Designing a minibinder against MJ0582

The target is the uncharacterized protein MJ0582 from Methanocaldococcus jannaschii.

Target sequence: MKVAIIACQKMVEMGCPGKEACVSCFKAINEKSGAFERYKDVELVAFTTCGGCPGRRFPMRVKLLKTAAGAEAIHIANCTFLQPECPYINFDEICKKLMEELEIPIVFGTHTLVKKGEVVCTCGDNKE

Starting binder: GGNYRVLDELMKDLFLELKKVKDQKERYEIIKSLVESNPKYSKDPNIKVKISKNSIEIYYKDEYGREDLDILFFKQ

Predicted starting complex, target first:
């Protein structure tokens, strides 16, 4: 599975508090752990951010993970859902539209799976 | 906002150039050429590009000093 990670720009800039910068996301890829346990194999093809608050660039940046990097699944990093959670992007609504357009899963979480509404946690190829 | 105009243009160029390209080596060469040869990007002091055999890293700093990045990985 070719996967891409999209993270909160603000948290990446600050060094991802509470974890060794973005290392937890890369460690989860290397160990095939957390949200990546769902795949037989995993290959990281891109790492990017939402493009900054208020997230106007998020839809285009997600599309580029498929078109530019060849992602077959997109993982929204845990930093996006930490306290405080991102107040700008309606992930349930936007990700539903993006999955319909791109025909690939968008999964909440990297080093841990994040359950946020039923649509995102079950969308795409979540059956293992 | 408007402070990310050059990033928006780069993302649009990448989308247009790559939407029908599936080969990883071809994608790598197109991205490399775009960031190195287009003066809109190669001459922008707020864009730093690190090109490696298996990755292209694009670092961007806006007029307020905010940092952003794209890291693209290419398996041979």
């Amino acid at each position: 599975m070719k996967v891409a990670i999209i993270a909160c720009q603000k948290m990446v800039e600050m060094g991802c508090p509470g974890k060794e910068a973005c290392v937890s996301c890369f460690k989860a890829i290397n160990e095939k752990s957390g949200a990546f346990e769902r795949y037989k194999d995993v290959e990281l093809v891109a790492f990017t951010t939402c493009g900054g608050c208020p997230g106007r660039r998020f839809p285009m940046r997600v599309k580029l993970l498929k078109t530019a990097a060849g992602a077959e699944a997109i993982h929204i990093a845990n930093c996006t859902f930490l306290q405080p959670e991102c107040p700008y992007i309606n992930f349930d609504e936007i990700c539903k539209k993006l999955m319909e357009e791109l025909e690939i899963p968008i999964v909440f979480g990297t080093h841990t799976l994040v359950k946020k509404g039923e649509v995102v946690c079950t969308c795409g190829d979540n059956k293992e | 906002g408007g402070n990310y105009r050059v990033l928006d243009e780069l993302m649009k160029d990448l989308f247009l150039e790559l939407k029908k390209v599936k080969d990883q080596k071809e994608r790598y060469e197109i991205i490399k050429s775009l960031v190195e040869s287009n003066p809109k990007y190669s001459k922008d002091p707020n864009i730093k590009v690190k090109i490696s055999k298996n990755s292209i890293e694009i670092y961007y700093k806006d007029e307020y000093g905010r940092e952003d990045l794209d890291i693209l990985f290419f398996k041979q």

All structures and binding outcomes here are computed predictions, not measurements.

Honestly, the Y4H/R27D/R66H mutant looks like a big step backward in predicted binding. In the parent, the binder's Y4 rests against target R57, its R27 hydrogen-bonds to the backbone of target T67 and A68, and its R66 lies against target E13. Aspartate cannot donate hydrogen bonds as arginine does, which may contribute, but the mutant cannot be placed reliably on the target. The starting design remains the parent.

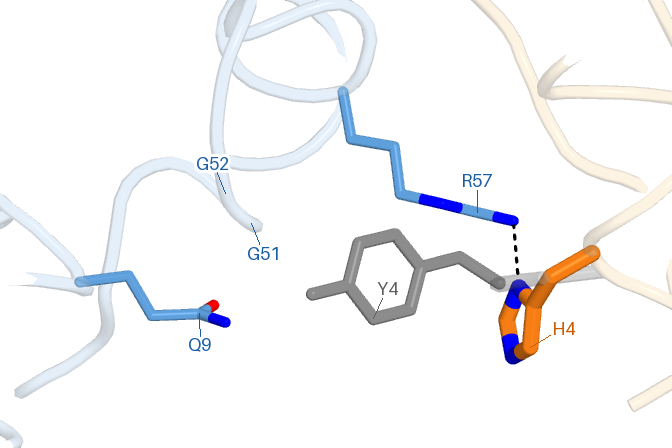
Y4H near target Q9, G51, G52 and R57, with the old side chain in gray, the new one in orange and target residues in blue. Throughout, dashed lines are the polar contacts of just the one model drawn; a bond that most other predictions lack is treated as absent in the text.

With R5Y, R27Y and I71M, predicted affinity falls. Binder R5 only grazes target R57, whereas I71, on the binder's third strand, pairs backbone to backbone with target F47. Methionine favors strands less than isoleucine does and might loosen that pairing. The new pose is too uncertain to separate this from the effect of either tyrosine, and nothing is kept.

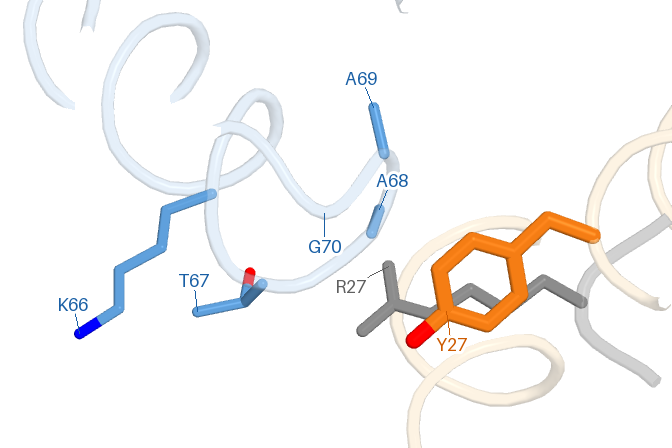
R27Y beside target residues K66 through G70.

In our computational screen, D8F/L18Y/L72F is predicted to weaken binding sharply. Phenylalanine cannot make the salt bridge from binder D8 to target R57. The other changes add bulk where binder L18 meets target A68 and binder L72 brushes target V45, A46 and A69. Lost charge pairing and crowding are both plausible, though no dependable pose confirms either. The parent stays.

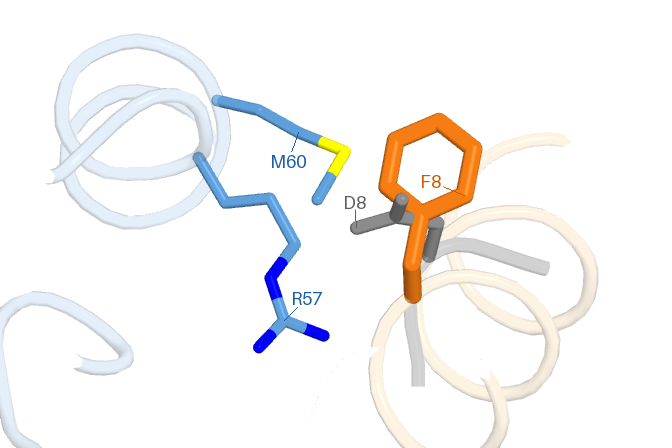
D8F with target R57 and M60.

If F15N, R27S and I71T go ahead, the parent is expected to remain the far better binder. Its F15, on the first helix, covers target L64 and T67, a job that suits small, polar asparagine poorly. Serine also shortens the binder's reach at position 27, and threonine makes its pairing strand less hydrophobic. Where these new side chains would sit is unresolved.

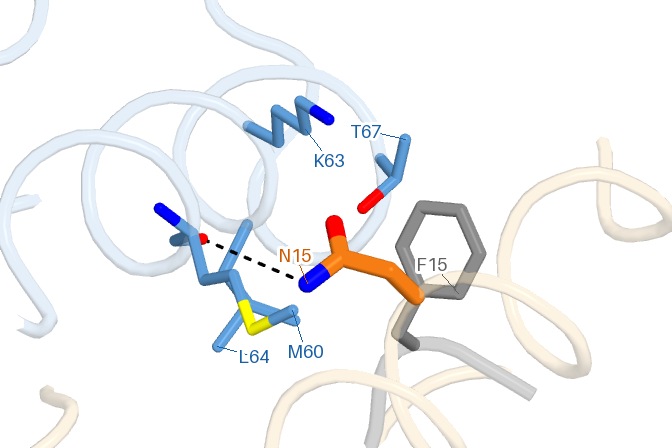
F15N with target M60, K63, L64 and T67.

The R27H/R66N/F73V variant shows much poorer predicted binding and is dropped. Besides replacing the arginines that reach target T67, A68 and E13, it shrinks binder F73, which lies across target L44, V45 and A46. Valine could keep the backbone bond to target V45 but would probably cover less of this nonpolar patch. No trustworthy arrangement emerges to check that.

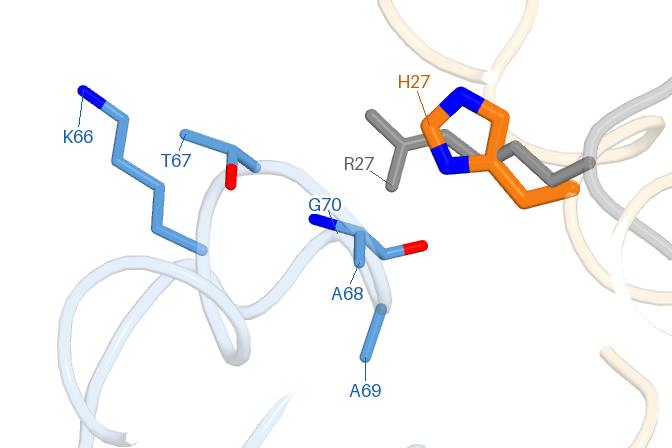
R27H beside target residues K66 through G70.

Honestly, the R27Y/R66D/E67Y mutant looks like a wash in the prediction. Binder Y27 only skims target A68, and the loop residues D66 and Y67 give up the contacts with target Q9 and E13. The binder shifts, losing its L18 contact with target A68 while its Y4 and R5 gain hydrogen bonds to target R56 and Q9, respectively. Those gains may offset the losses, and the original loop contacts appear dispensable. The parent is retained.

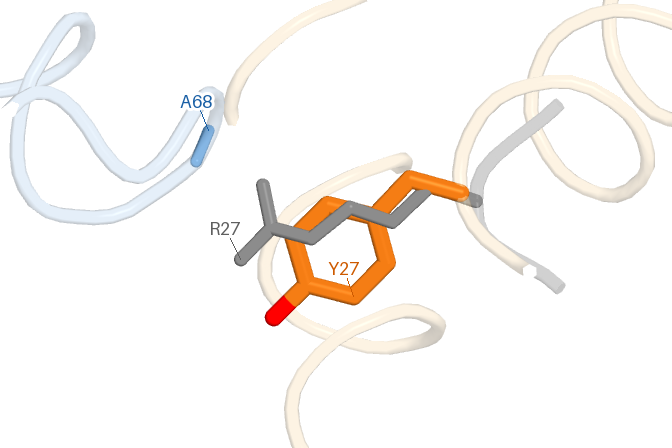
R27Y near target A68, with the old binder laid onto the new pose.

When the binder takes on R27F, E67F and L69F, its computed affinity drops steeply. Positions 27 and 67 have just tolerated aromatic rings, so suspicion falls on binder L69, which sits against target F47 and hydrogen-bonds through its backbone to target T48 and R61. A rigid ring may fit badly there, but the change is not isolated and the pose is unclear. All three are discarded.

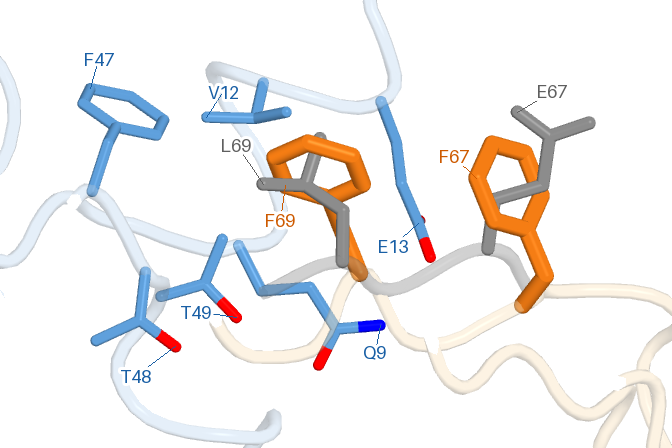
L69F and E67F with target Q9, V12, E13, F47, T48 and T49.

The screen predicts that M11D/L18Q/L69Q greatly weakens binding, so the parent stands. These binder positions normally make hydrophobic contacts with target L64, A68 and F47, respectively. Burying charged or polar groups against such surfaces costs them their contact with water and offers little in return. That is a likely explanation, although the mutant has no reliable placement to inspect.

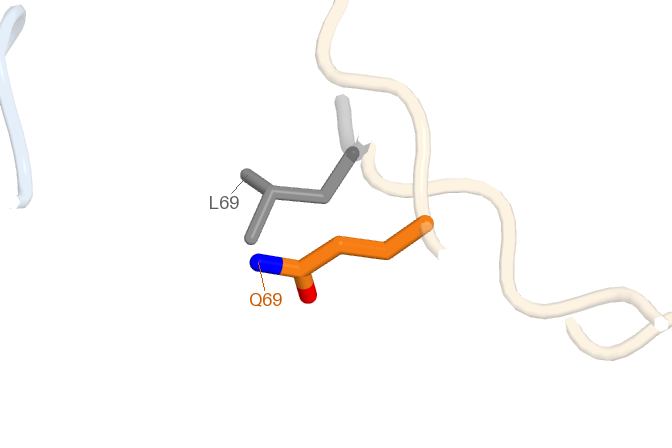
L69Q, with the old binder laid onto the new pose and no target residue near enough to draw.

Should D8E, E67H and D70K go ahead, the parent is predicted to bind far better, and it keeps its place. Its D70 hydrogen-bonds to target T48 and forms a salt bridge with target R61, which lysine could repel. Glutamate lengthens the binder's acid facing target R57, while histidine removes a negative charge from the loop. With the new geometry uncertain, repulsion is only a candidate cause.

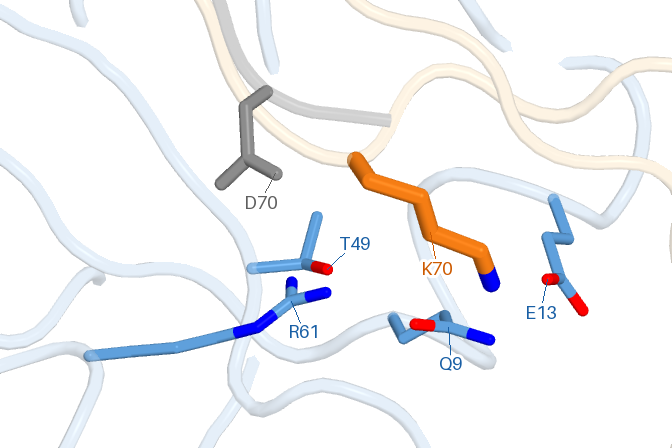
D70K with target Q9, E13, T49 and R61, with the old binder overlaid on the new pose.

The L7V/R66H variant shows poorer modelled binding and is set aside. Binder L7 makes only glancing contact with target R57 and R61, and the contact from binder R66 to target E13 has already proved expendable. The old contacts do not explain this loss, and the new ones cannot be assigned.

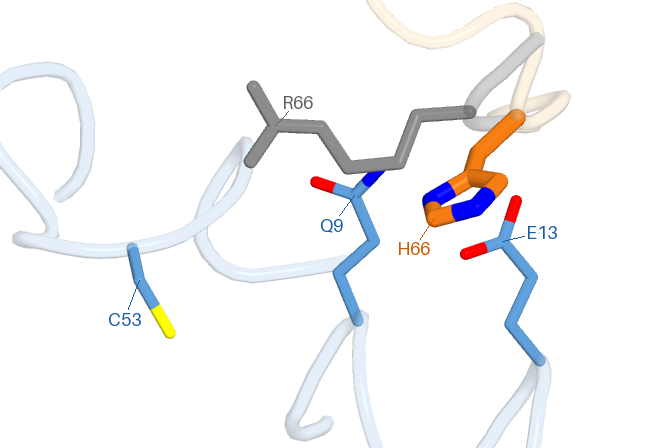
R66H with target Q9, E13 and C53.

Honestly, the Y4H/R27I mutant looks like a tie in predicted binding. Binder H4 still leans on target R57 and hydrogen-bonds to it and to the backbone of target G51, while binder I27 makes no lasting contact. As the pose shifts, the binder's Q24 picks up target K2 and its E67 lets go of target Q9 and E13. Histidine can evidently serve at position 4 in this setting, but neither change is carried forward.

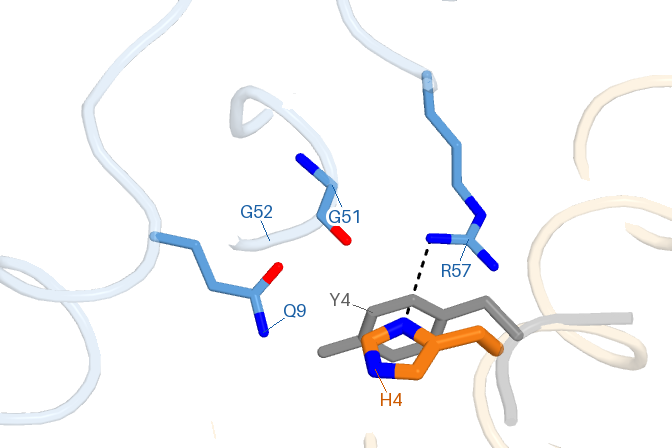
Y4H with target Q9, G51, G52 and R57.

With F15Y, D70Q and L72I, predicted affinity rises substantially. The binder's ring at position 15 keeps target T67 and trades target L64 for M60 and K63, a partly polar setting that may suit tyrosine. Binder Q70 rests against target T48 without aspartate's hydrogen bond or its salt bridge to target R61. Binder I72 settles onto target A68 and A69, where leucine made little contact, and its branched shape may also steady the strand.

Elsewhere, binder K19 reaches target T67, and binder R66 bonds to the backbone of target C53, though close to the like-charged target R57. No single change can claim the gain, and all three enter the new parent.

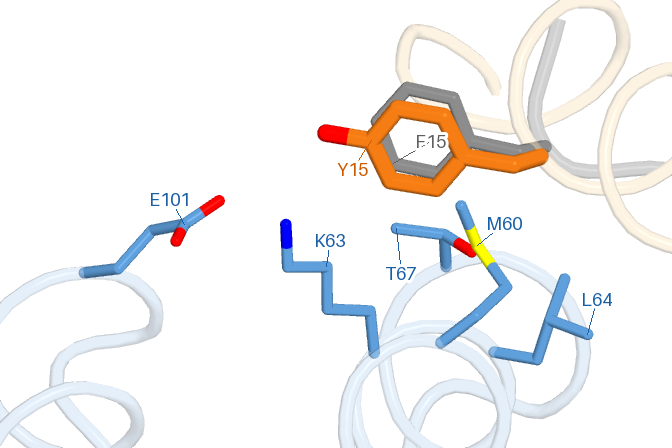
F15Y with target M60, K63, L64, T67 and E101.

In the screen, R27Y/R66D/E67P is predicted to strengthen binding, and this mutant becomes the parent. Binder Y27 keeps the hydrogen bond to the backbone of target T67 and adds packing against target T67, A68 and A69. Binder D66 and P67 make no persistent contacts, but removing R66 may relieve repulsion from target R57, which binder Y4 and D8 now press against in a shifted pose. The earlier R27Y/R66D/E67Y mutant only tied, so proline, the newer parent or both may make the difference.

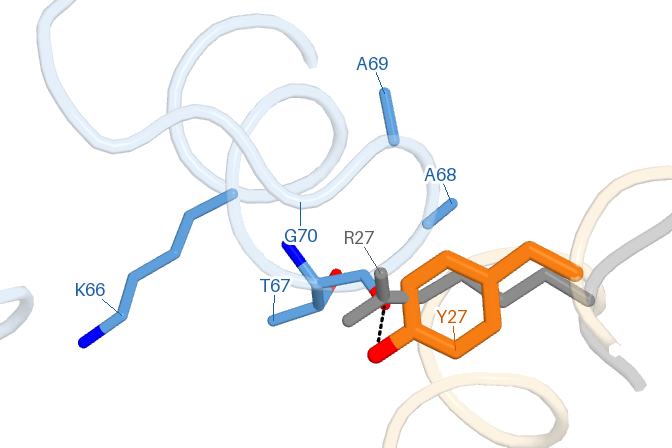
R27Y beside target residues K66 through G70.

If K19R and Y27R go ahead, the parent is expected to be slightly outperformed. Binder R19 lies against target T67, which lysine only brushed, perhaps thanks to arginine's longer reach. The restored binder R27 touches target G70 in place of tyrosine's broader contacts. Meanwhile, binder Q24 gains a hydrogen bond to the backbone of target A69, and binder Y15 loses a contact with target L64. The small gain cannot be assigned to either change, and both are kept.

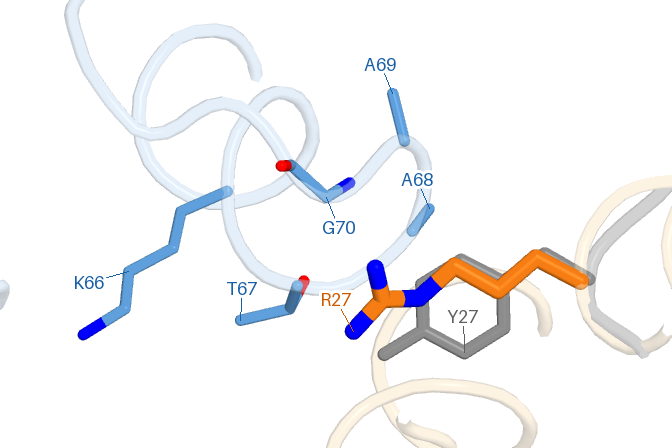
Y27R beside target residues K66 through G70.

The best design overall carries F15Y, K19R, R66D, E67P, D70Q and L72I. It has a confidently modelled interface and is predicted to bind far better than the start.

Final binder: GGNYRVLDELMKDLYLELRKVKDQKERYEIIKSLVESNPKYSKDPNIKVKISKNSIEIYYKDEYGDPDLQIIFFKQ

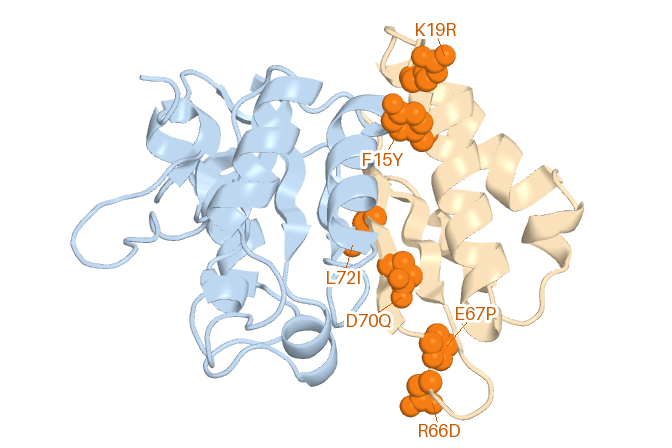
The final complex, with the target in pale blue, the binder in pale orange and side chains that differ from the start as orange spheres.

The predictions favor a binder that pairs a strand with target V45 through T49 and covers the neighboring surface with hydrophobic side chains. In the final design, that strand has slid by one residue relative to the start: binder I72 and F74 now make the backbone bonds to target F47 and V45. Binder L69 and I71 rest on target F47 and T48, binder F73 covers target A68 and A69, and binder F74 covers target L44 through A46. Neutral glutamine works at binder position 70, hydrogen-bonding to target R61.

On the binder's first helix, the predictions favor a ring at position 4 and aspartate at 8 facing target R57, followed by M11, Y15 and L18 as a largely nonpolar face against the target helix from M60 to A68. Long polar side chains at binder positions 19, 24 and 27 line the edge around target T67 through G70, although position 27 accepts several kinds. Binder positions 66 and 67 need not touch the target at all.

The things to avoid are less certain, because they were tried only in combination. The predictions lean against small polar or charged replacements on the hydrophobic helix face, shrinking binder F73, putting a ring or a polar group in place of binder L69, removing the acid at position 8, and placing a positive charge beside target R61.